The target is a porin family protein from Vibrio.

Target sequence: MKKTLLIPMLALFASSTTFANSLVYGGASAGSSEYLNDKSVSYSLYVGTGVIPFLGIEGGYTDFGKFDAAGGDIQAEAAYGALRPNVTFGPLQIYAKLGVNSWVLEGDAGVNIEDDDGVDEMWAVGADYAMFGPMALGIEYSNYSFGNKDVKSINATATFYFF

Starting binder sequence: DHHKREKRRAKIRIFLYSTLLLISTVLTIALKIFPEYYGPQAPEMIEFLLEVQPELIEEIIKDLELN

Structure prediction before any mutation:
């Protein structure tokens, strides 16, 4: 077997598959979230498409975890839809997400804070690095507005591209 | 209490499924208008998207009945 074929195949894949040219992508992320100066673990699942150069459309769901509230824990989660402007430099893509989120705050039984929900803006910034085959790994910092407060998160991402 | 919690979770699901439906619709239209740009897998992708869209609509309707 010729190991020199690996490098040309990797280059062909990178040149034929750019982040902005991908038909559909999906991925997951995990990281640290912060709400009201308390920290938790966040998880996200998302899908999107890049039908327009330098601009994607993405929809997803994030579980921000539980945070300390008066008398107990409060759970935060959101769904979002966003535009994803991006620029690509070889295997590196830098992006932003600008959109809206539909969020929910729910306390455990016995919590004195009222449950709440709403629709507000969200944004994120991040960078992805193309890895093996149809996969990119990256890091993302996000801000989800929950009324007059926000949930911030920093996540590691894994994104898979499909045709 | 459980009823209210389910209604709030239904709202978030409606938002999510509506966003996915929008993405799917935009992608389907783009694939039909510019098939040469997206290569030979465009017909299979169109077929998949057309199968998924009614399922998303069904889930949205189901969640709307909870609200």
């Amino acid at each position: 077997m010729k190991k020199t074929l690996l490098i040309p195949m990797l280059a062909l894949f990178a040149s034929s598959t750019t982040f902005a040219n991908s038909l559909v992508y999906g991925g997951a992320s995990a990281g640290s979230s912060e709400y009201l100066n308390d920290k938790s673990v966040s998880y996200s699942l998302y899908v999107g498409t890049g039908v327009i150069p330098f601009l994607g459309i993405e929809g997803g769901y994030t579980d921000f975890g539980k945070f300390d509230a008066a008398g107990g824990d409060i759970q935060a989660e959101a769904a979002y839809g966003a535009l994803r402007p991006n620029v690509t430099f070889g295997p590196l893509q830098i992006y932003a997400k600008l959109g809206v989120n539909s969020w929910v705050l729910e306390g455990d039984a016995g919590v004195n804070i009222e449950d709440d929900d709403g629709v507000d803006e969200m944004w994120a910034v991040g960078a992805d690095y193309a890895m093996f085959g149809p996969m990119a790994l990256g890091i993302e910092y996000s801000n989800y507005s929950f009324g007059n407060k926000d949930v911030k998160s920093i996540n590691a991402t894994a994104t898979f591209y499909f045709f | 209490d459980h009823h209210k919690r389910e209604k709030r979770r239904a709202k978030i699901r409606i938002f999510l499924y509506s966003t996915l439906l929008l993405i799917s619709t935009v992608l389907t239209i783009a694939l039909k208008i510019f098939p040469e740009y997206y290569g030979p897998q465009a017909p299979e992708m169109i077929e998949f998207l057309l199968e998924v869209q009614p399922e998303l609509i069904e889930e949205i309707i189901k969640d709307l009945e909870l609200n």

None of the binders described here has been made or assayed, and all structures and effects on binding are computed predictions.

## Candidate 1: Ile12Tyr

Ile12, in the binder's first helix, rests against Glu77, Ala78, Ala79, Ser102 and Val104 on the target's strands. Its replacement by tyrosine gives a much poorer predicted binder than the parent sequence, which at each step is the best design so far. The candidate cannot be placed reliably on the target. A rigid phenol ring is probably too bulky for the space that isoleucine fills.

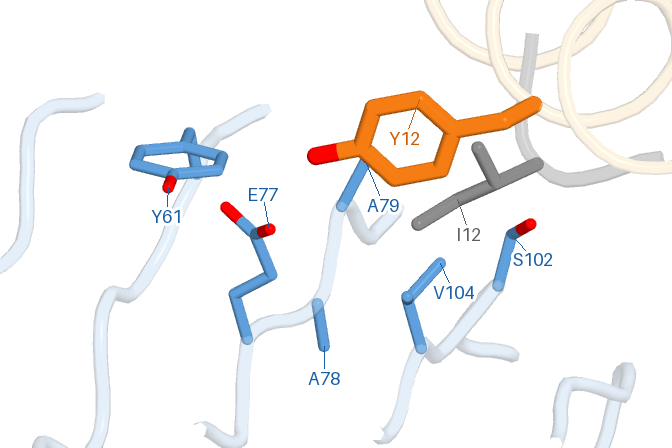
Ile12Tyr near target Tyr61, Glu77, Ala78, Ala79, Ser102 and Val104, with the old side chain in gray, the new one in orange and target residues in blue. Only one of the repeated predictions is pictured each time, with dashes for its possible hydrogen bonds; the description keeps to bonds found in a majority of the models.

## Candidate 2: Leu16Arg

One helical turn along, binder Leu16 covers target Gly60 and Ala79. Arginine here is predicted to impair binding severely, and no dependable binding mode emerges. Glycine and alanine form a low, nonpolar patch that likely suits a compact hydrophobic residue and offers nothing to compensate a long, charged one.

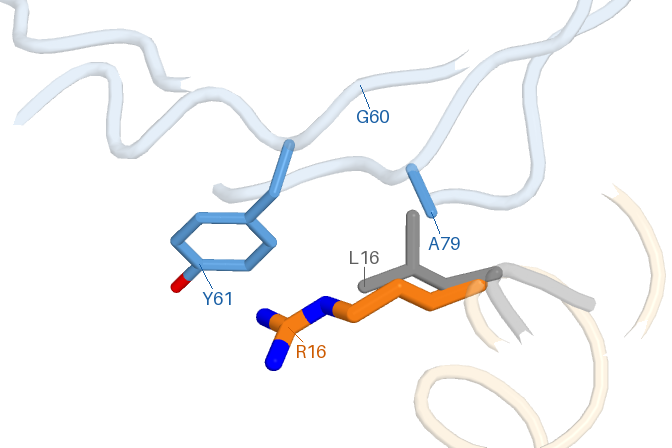
Leu16Arg, overlaid on the parent's pose, with target Gly60, Tyr61 and Ala79.

## Candidate 3: Leu20Tyr

Leu20 of the first helix only grazes target Val47. With tyrosine in its place, predicted binding is essentially unchanged, and the parent sequence is kept. The ring lies against target Val47 and Gly59, the tyrosine forms a hydrogen bond with the Gly59 backbone, and binder Val26 reaches target Ile57. The position evidently has room for a ring, although the added contacts bring no computed benefit.

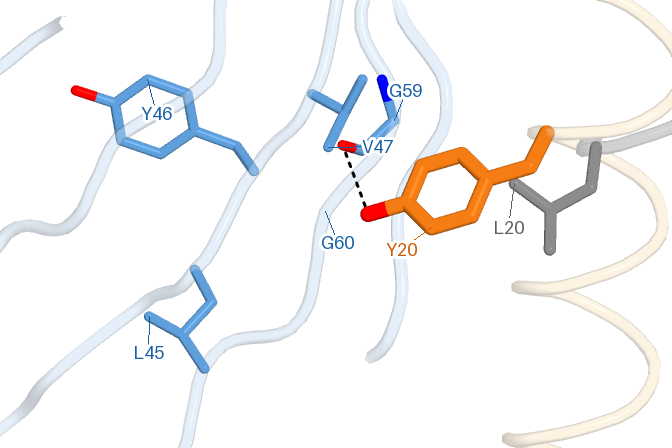
Leu20Tyr with target Leu45, Tyr46, Val47, Gly59 and Gly60.

## Candidate 4: Arg8Lys and Thr19Leu

Both replacements fall in the first helix. Arg8 lies against target Val104, Glu106, Asp115 and Asp117, forming salt bridges with Glu106 and Asp115, while Thr19 makes only glancing contact with target Glu58, Gly59, Tyr80 and Gly81. The pair is computed to be strongly unfavorable and leaves the binder's position uncertain. Lysine keeps the charge but lacks the broad guanidinium group that can span neighboring carboxylates, and leucine may crowd a spot where threonine fits. Either could be responsible.

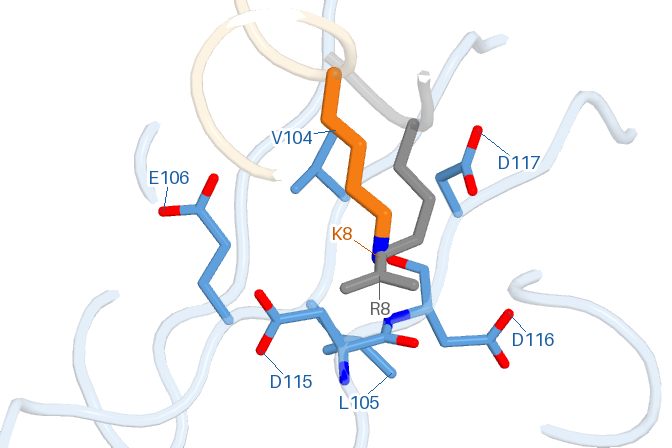
Arg8Lys with target Val104, Leu105, Glu106, Asp115, Asp116 and Asp117.

## Candidate 5: Leu27Phe

Farther down the first helix, Leu27 meets target Leu23 and Val24. The phenylalanine candidate is a poorer predicted binder, and its complex is not modelled with confidence. Since both side chains are hydrophobic, the likelier difficulty is the size and flat shape of the ring.

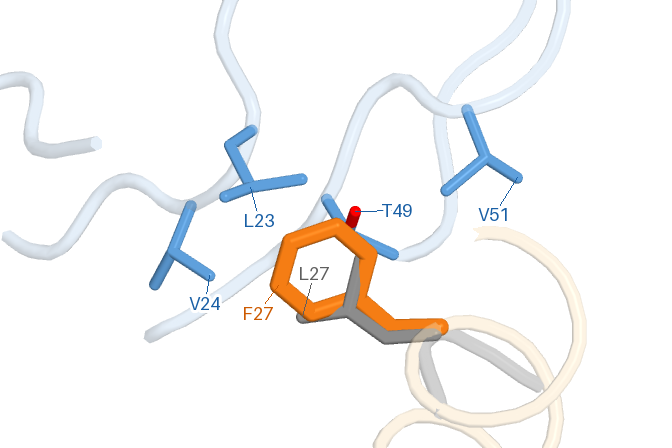
Leu27Phe, overlaid on the parent's pose, with target Leu23, Val24, Thr49 and Val51.

## Candidate 6: Ile23Arg

Binder Ile23 sits in the first helix against target Thr49, Ile57 and Glu58. Arginine is computed to be highly unfavorable here, with no reliable placement of the binder. The nearby glutamate might seem a natural partner, but neighboring residues in a strand point to opposite faces, so its carboxylate probably points away from the Ile57 side. The replacement would then bury an unpaired charge on a largely nonpolar surface.

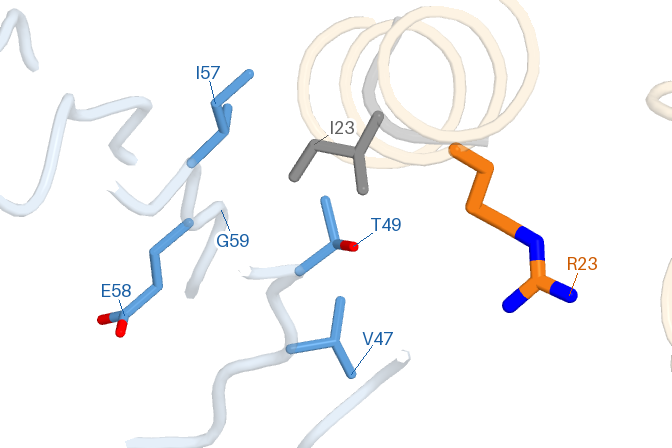
Ile23Arg, overlaid on the parent's pose, with target Val47, Thr49, Ile57, Glu58 and Gly59.

## Candidate 7: Met45Ser

Met45 reaches from the binder's second helix to target Val24 and Phe163. Shortening it to serine is predicted to impair binding, and the resulting arrangement is too uncertain for contacts to be assigned. A small, polar side chain presumably cannot supply the hydrophobic cover that methionine gives these residues.

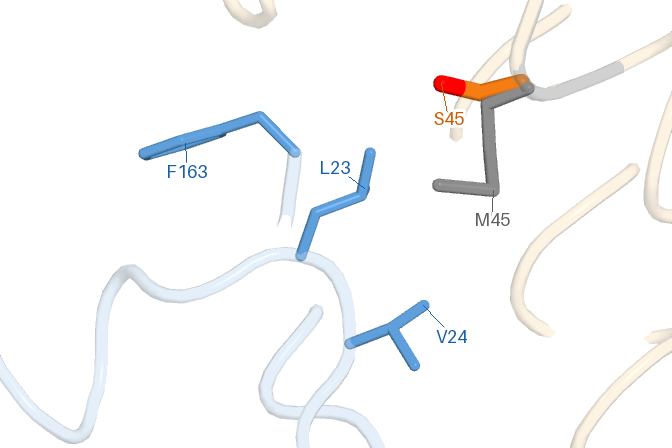
Met45Ser, overlaid on the parent's pose, with target Leu23, Val24 and Phe163.

## Candidate 8: Phe15Tyr

Phe15 of the first helix lies across target Ala79, Tyr80, Val100 and Ser102. Tyrosine adds only a hydroxyl group, yet the candidate is a far poorer predicted binder and has no well-defined position on the target. The ring may fit so closely that the hydroxyl either clashes or is buried without a hydrogen-bonding partner.

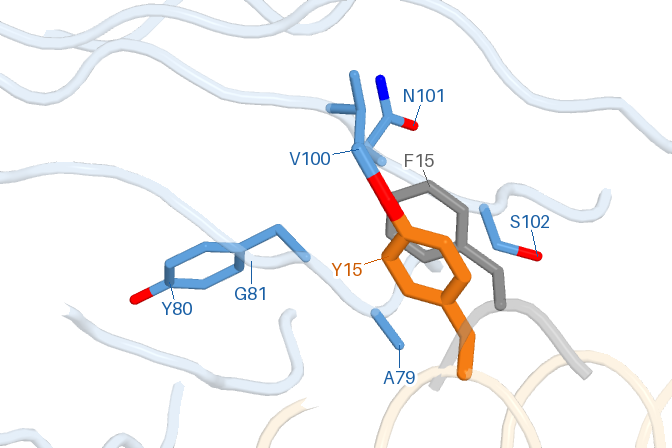
Phe15Tyr with target Ala79, Tyr80, Gly81, Val100, Asn101 and Ser102.

## Candidate 9: Ala30Lys

Ala30, late in the first helix, touches target Val51. Its replacement by lysine is predicted to improve binding greatly, and this candidate becomes the parent sequence.

Lys30 lies against target Leu23 and forms hydrogen bonds with Thr49 and with the backbones of Leu23 and Gly50. Nearby, binder Leu22 gains contact with target Ile57, binder Ile23 shifts from target Thr49 to Val47, and binder Val26 takes up Thr49. Binder Gln41 loses touch with target Phe163. The lysine seems to anchor this end of the helix by delivering its amino group to oxygen atoms that alanine cannot engage.

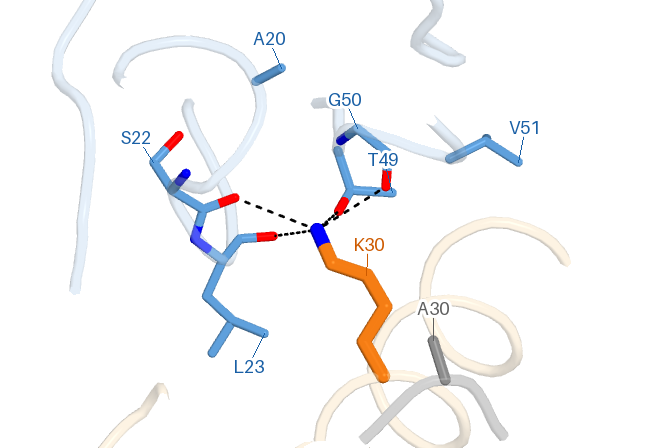
Ala30Lys with target Ala20, Ser22, Leu23, Thr49, Gly50 and Val51.

## Candidate 10: Ile12Met

Binder Ile12, still in contact with target Glu77, Ala78, Ala79, Ser102 and Val104, is changed to methionine. The result is a better predicted binder, and Met12 is carried forward alongside Lys30.

Methionine keeps the contacts with target Glu77, Ala78 and Val104 but gives up Ala79 and Ser102. The nearby binder arginines also rearrange: both lose their salt bridges to target Glu106, Arg5 pairs with Asp115 and hydrogen-bonds to the Gly107 backbone, and Arg8 pairs with Asp117. An unbranched, flexible side chain may let the helix settle more comfortably than isoleucine does, and much more so than the rigid tyrosine of candidate 1.

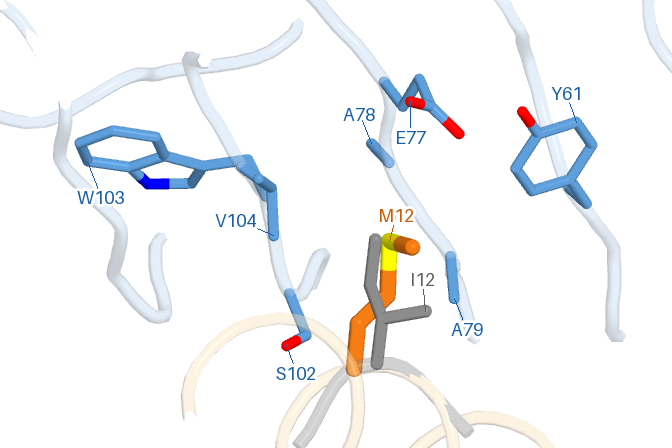
Ile12Met with target Tyr61, Glu77, Ala78, Ala79, Ser102, Trp103 and Val104.

## Candidate 11: Asp1Tyr and Leu16Trp

Asp1, at the binder's amino terminus, has no persistent contact with the target, whereas Leu16 covers target Gly60 and Ala79. Together the replacements are computed to be very unfavorable, and neither is retained.

Tyr1 stays clear of the target, and Trp16 lies over Gly59 and Gly60 without reaching Ala79. Binder Met12 now touches target Trp103, while Arg5 and Arg8 return to target Glu106 and lose the pairings gained in candidate 10. The large indole plausibly displaces the helix, in keeping with a site that also disfavors arginine, although its effect is not separated from that of Tyr1.

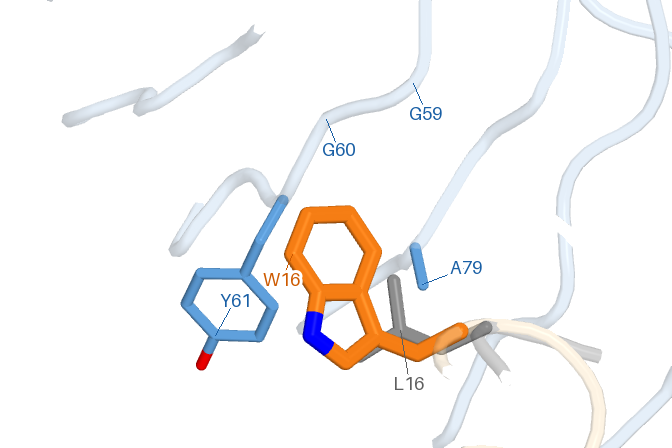
Leu16Trp with target Gly59, Gly60, Tyr61 and Ala79.

## Candidate 12: Asp1Asn and Leu31Val

Here the replacement of binder Asp1, which lies off the interface, is combined with that of Leu31, a first-helix residue touching target Leu23. The candidate is a comparable predicted binder, so the parent sequence stands. Asn1 makes no lasting contact, and Val31 still reaches target Leu23, which suggests that a shorter aliphatic side chain suffices there.

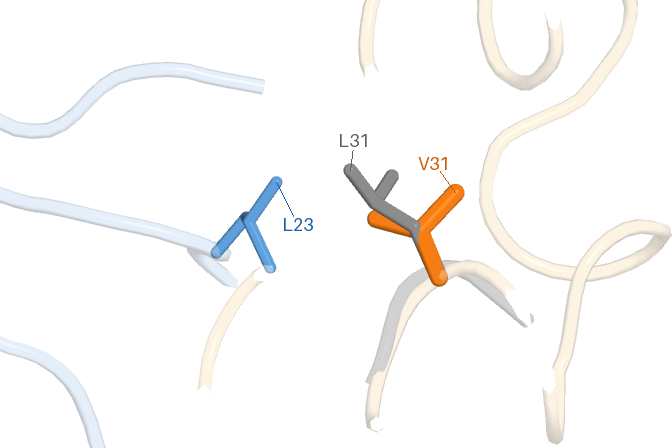
Leu31Val with target Leu23.

## Candidate 13: Leu27Gln and Pro54Lys

In the current parent sequence, Leu27 contacts target Leu23, Val24 and Thr49, and Pro54 of the second helix has no regular partner on the target. This combination is computed to be favorable, and both replacements enter the parent sequence.

Gln27 stays against target Leu23 and Thr49 and adds a hydrogen bond to the Leu23 backbone, while binder Lys30 loses its own bond to that backbone. Binder Ile23 regains target Thr49, Tyr38 in the binder's loop gains target Phe163, and binder Val26 leaves target Ile57. Lys54 remains off the interface. Glutamine may fit this site more easily than leucine or phenylalanine, and removing a proline may steady the second helix, but the gain cannot be assigned to either replacement alone.

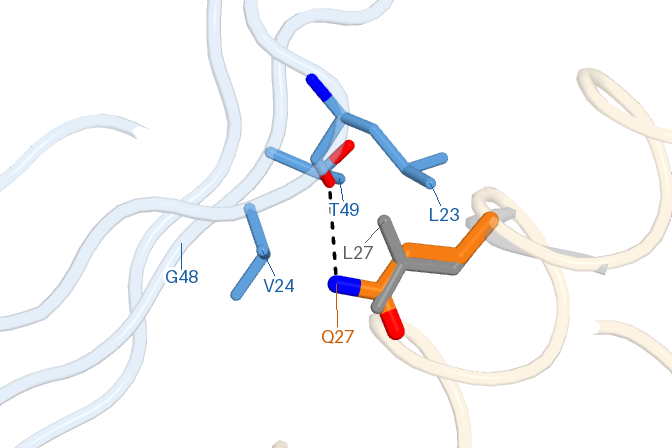
Leu27Gln with target Leu23, Val24, Gly48 and Thr49.

## Candidate 14: Arg9Lys

Arg9, early in the first helix, forms salt bridges with target Glu77 and Glu106. Lysine is computed to be about neutral and is not adopted. It keeps the bridge to Glu77 but no longer engages Glu106, and binder Met12 picks up target Tyr61. A positive charge near Glu77 appears to be enough at this position.

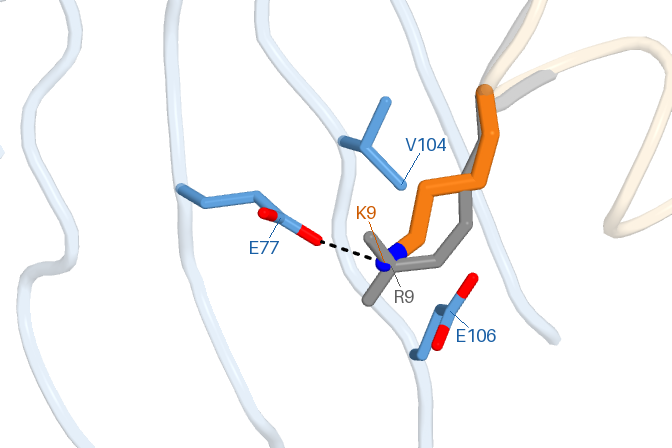
Arg9Lys with target Glu77, Val104 and Glu106.

## Candidate 15: Gln27Pro

Proline replaces binder Gln27, which touches target Leu23 and Thr49 and hydrogen-bonds to the Leu23 backbone. Predicted binding hardly moves, and the parent sequence keeps its glutamine.

Pro27 contacts target Leu23, Val24 and Thr49 without the hydrogen bond. Binder Val26 gains target Val51, binder Leu22 loses target Ile57, and binder Lys30 loses a bond to the target Ser22 backbone. The glutamine's hydrogen bond therefore looks dispensable, and modest bulk may matter more than polarity. The contacts do not explain why a residue that usually disrupts helices is tolerated.

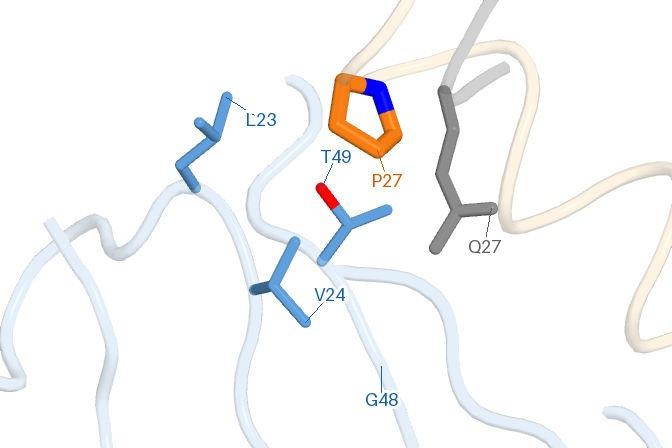
Gln27Pro with target Leu23, Val24, Gly48 and Thr49.

## Candidate 16: Ile23Lys and Gln27Val

Binder Ile23 now spans target Val47, Gly48, Thr49, Ile57 and Glu58, and Gln27 sits one turn away against target Leu23 and Thr49. Replacing both is predicted to impair binding sharply, leaving the parent sequence in place.

Lys23 trades target Gly48 and Thr49 for Gly59 and forms no salt bridge with Glu58. Val27 keeps the glutamine's neighbors but not its hydrogen bond. Binder Val26 regains target Ile57, but binder Arg9, Lys30 and Tyr38 lose contacts with target Glu106, Ser22 and Phe163, respectively. Because arginine alone is unfavorable at position 23 and proline is tolerated at 27, a buried lysine is the likelier cause, though valine may contribute.

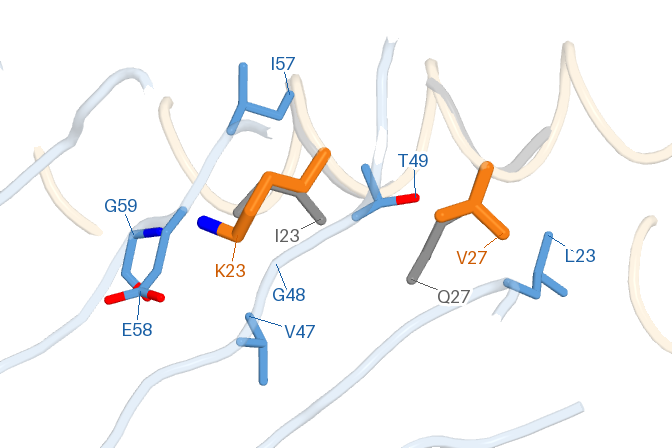
Ile23Lys and Gln27Val with target Leu23, Val47, Gly48, Thr49, Ile57, Glu58 and Gly59.

## The best design and what the predictions favor

The best design is candidate 13, which carries Ile12Met, Leu27Gln, Ala30Lys and Pro54Lys. It is a much better predicted binder than the starting sequence, and its interface is modelled with confidence.

Final binder sequence: DHHKREKRRAKMRIFLYSTLLLISTVQTIKLKIFPEYYGPQAPEMIEFLLEVQKELIEEIIKDLELN

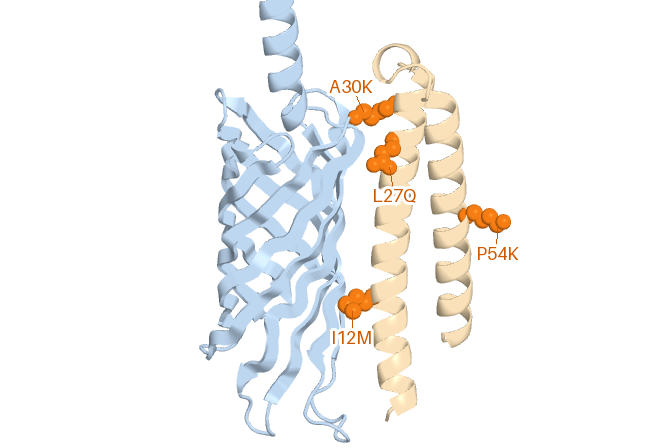
The whole final complex, with the target in pale blue, the binder in pale orange and the side chains that differ from the start as orange spheres.

The predictions favor a long helix laid across the target's strands, with a closely fitted nonpolar middle and positive side chains at both ends. At the amino-terminal end, binder Arg5, Arg8 and Arg9 meet the acidic group of target Glu77, Glu106, Asp115 and Asp117. Lysine serves equally at position 9, but arginine is the safer choice at 8. At the other end, a lysine at 30 reaching the target backbone around Ser22 and Gly50 gives the largest predicted gain.

In the middle, the models prefer flexible methionine at 12 against target Val104, phenylalanine at 15 over target Ala79 and Val100, leucine at 16 over target Gly60 and Ala79, and isoleucine at 23 among target Val47, Thr49 and Ile57. Position 27, beside target Leu23, accepts glutamine or proline, and Met45 supplies hydrophobic contact with target Phe163. Positions 20 and 31 allow some variation in size.

The changes to avoid are positive charges at 16 and 23, tyrosine at 12 or 15, phenylalanine at 27, serine at 45 and, probably, tryptophan at 16.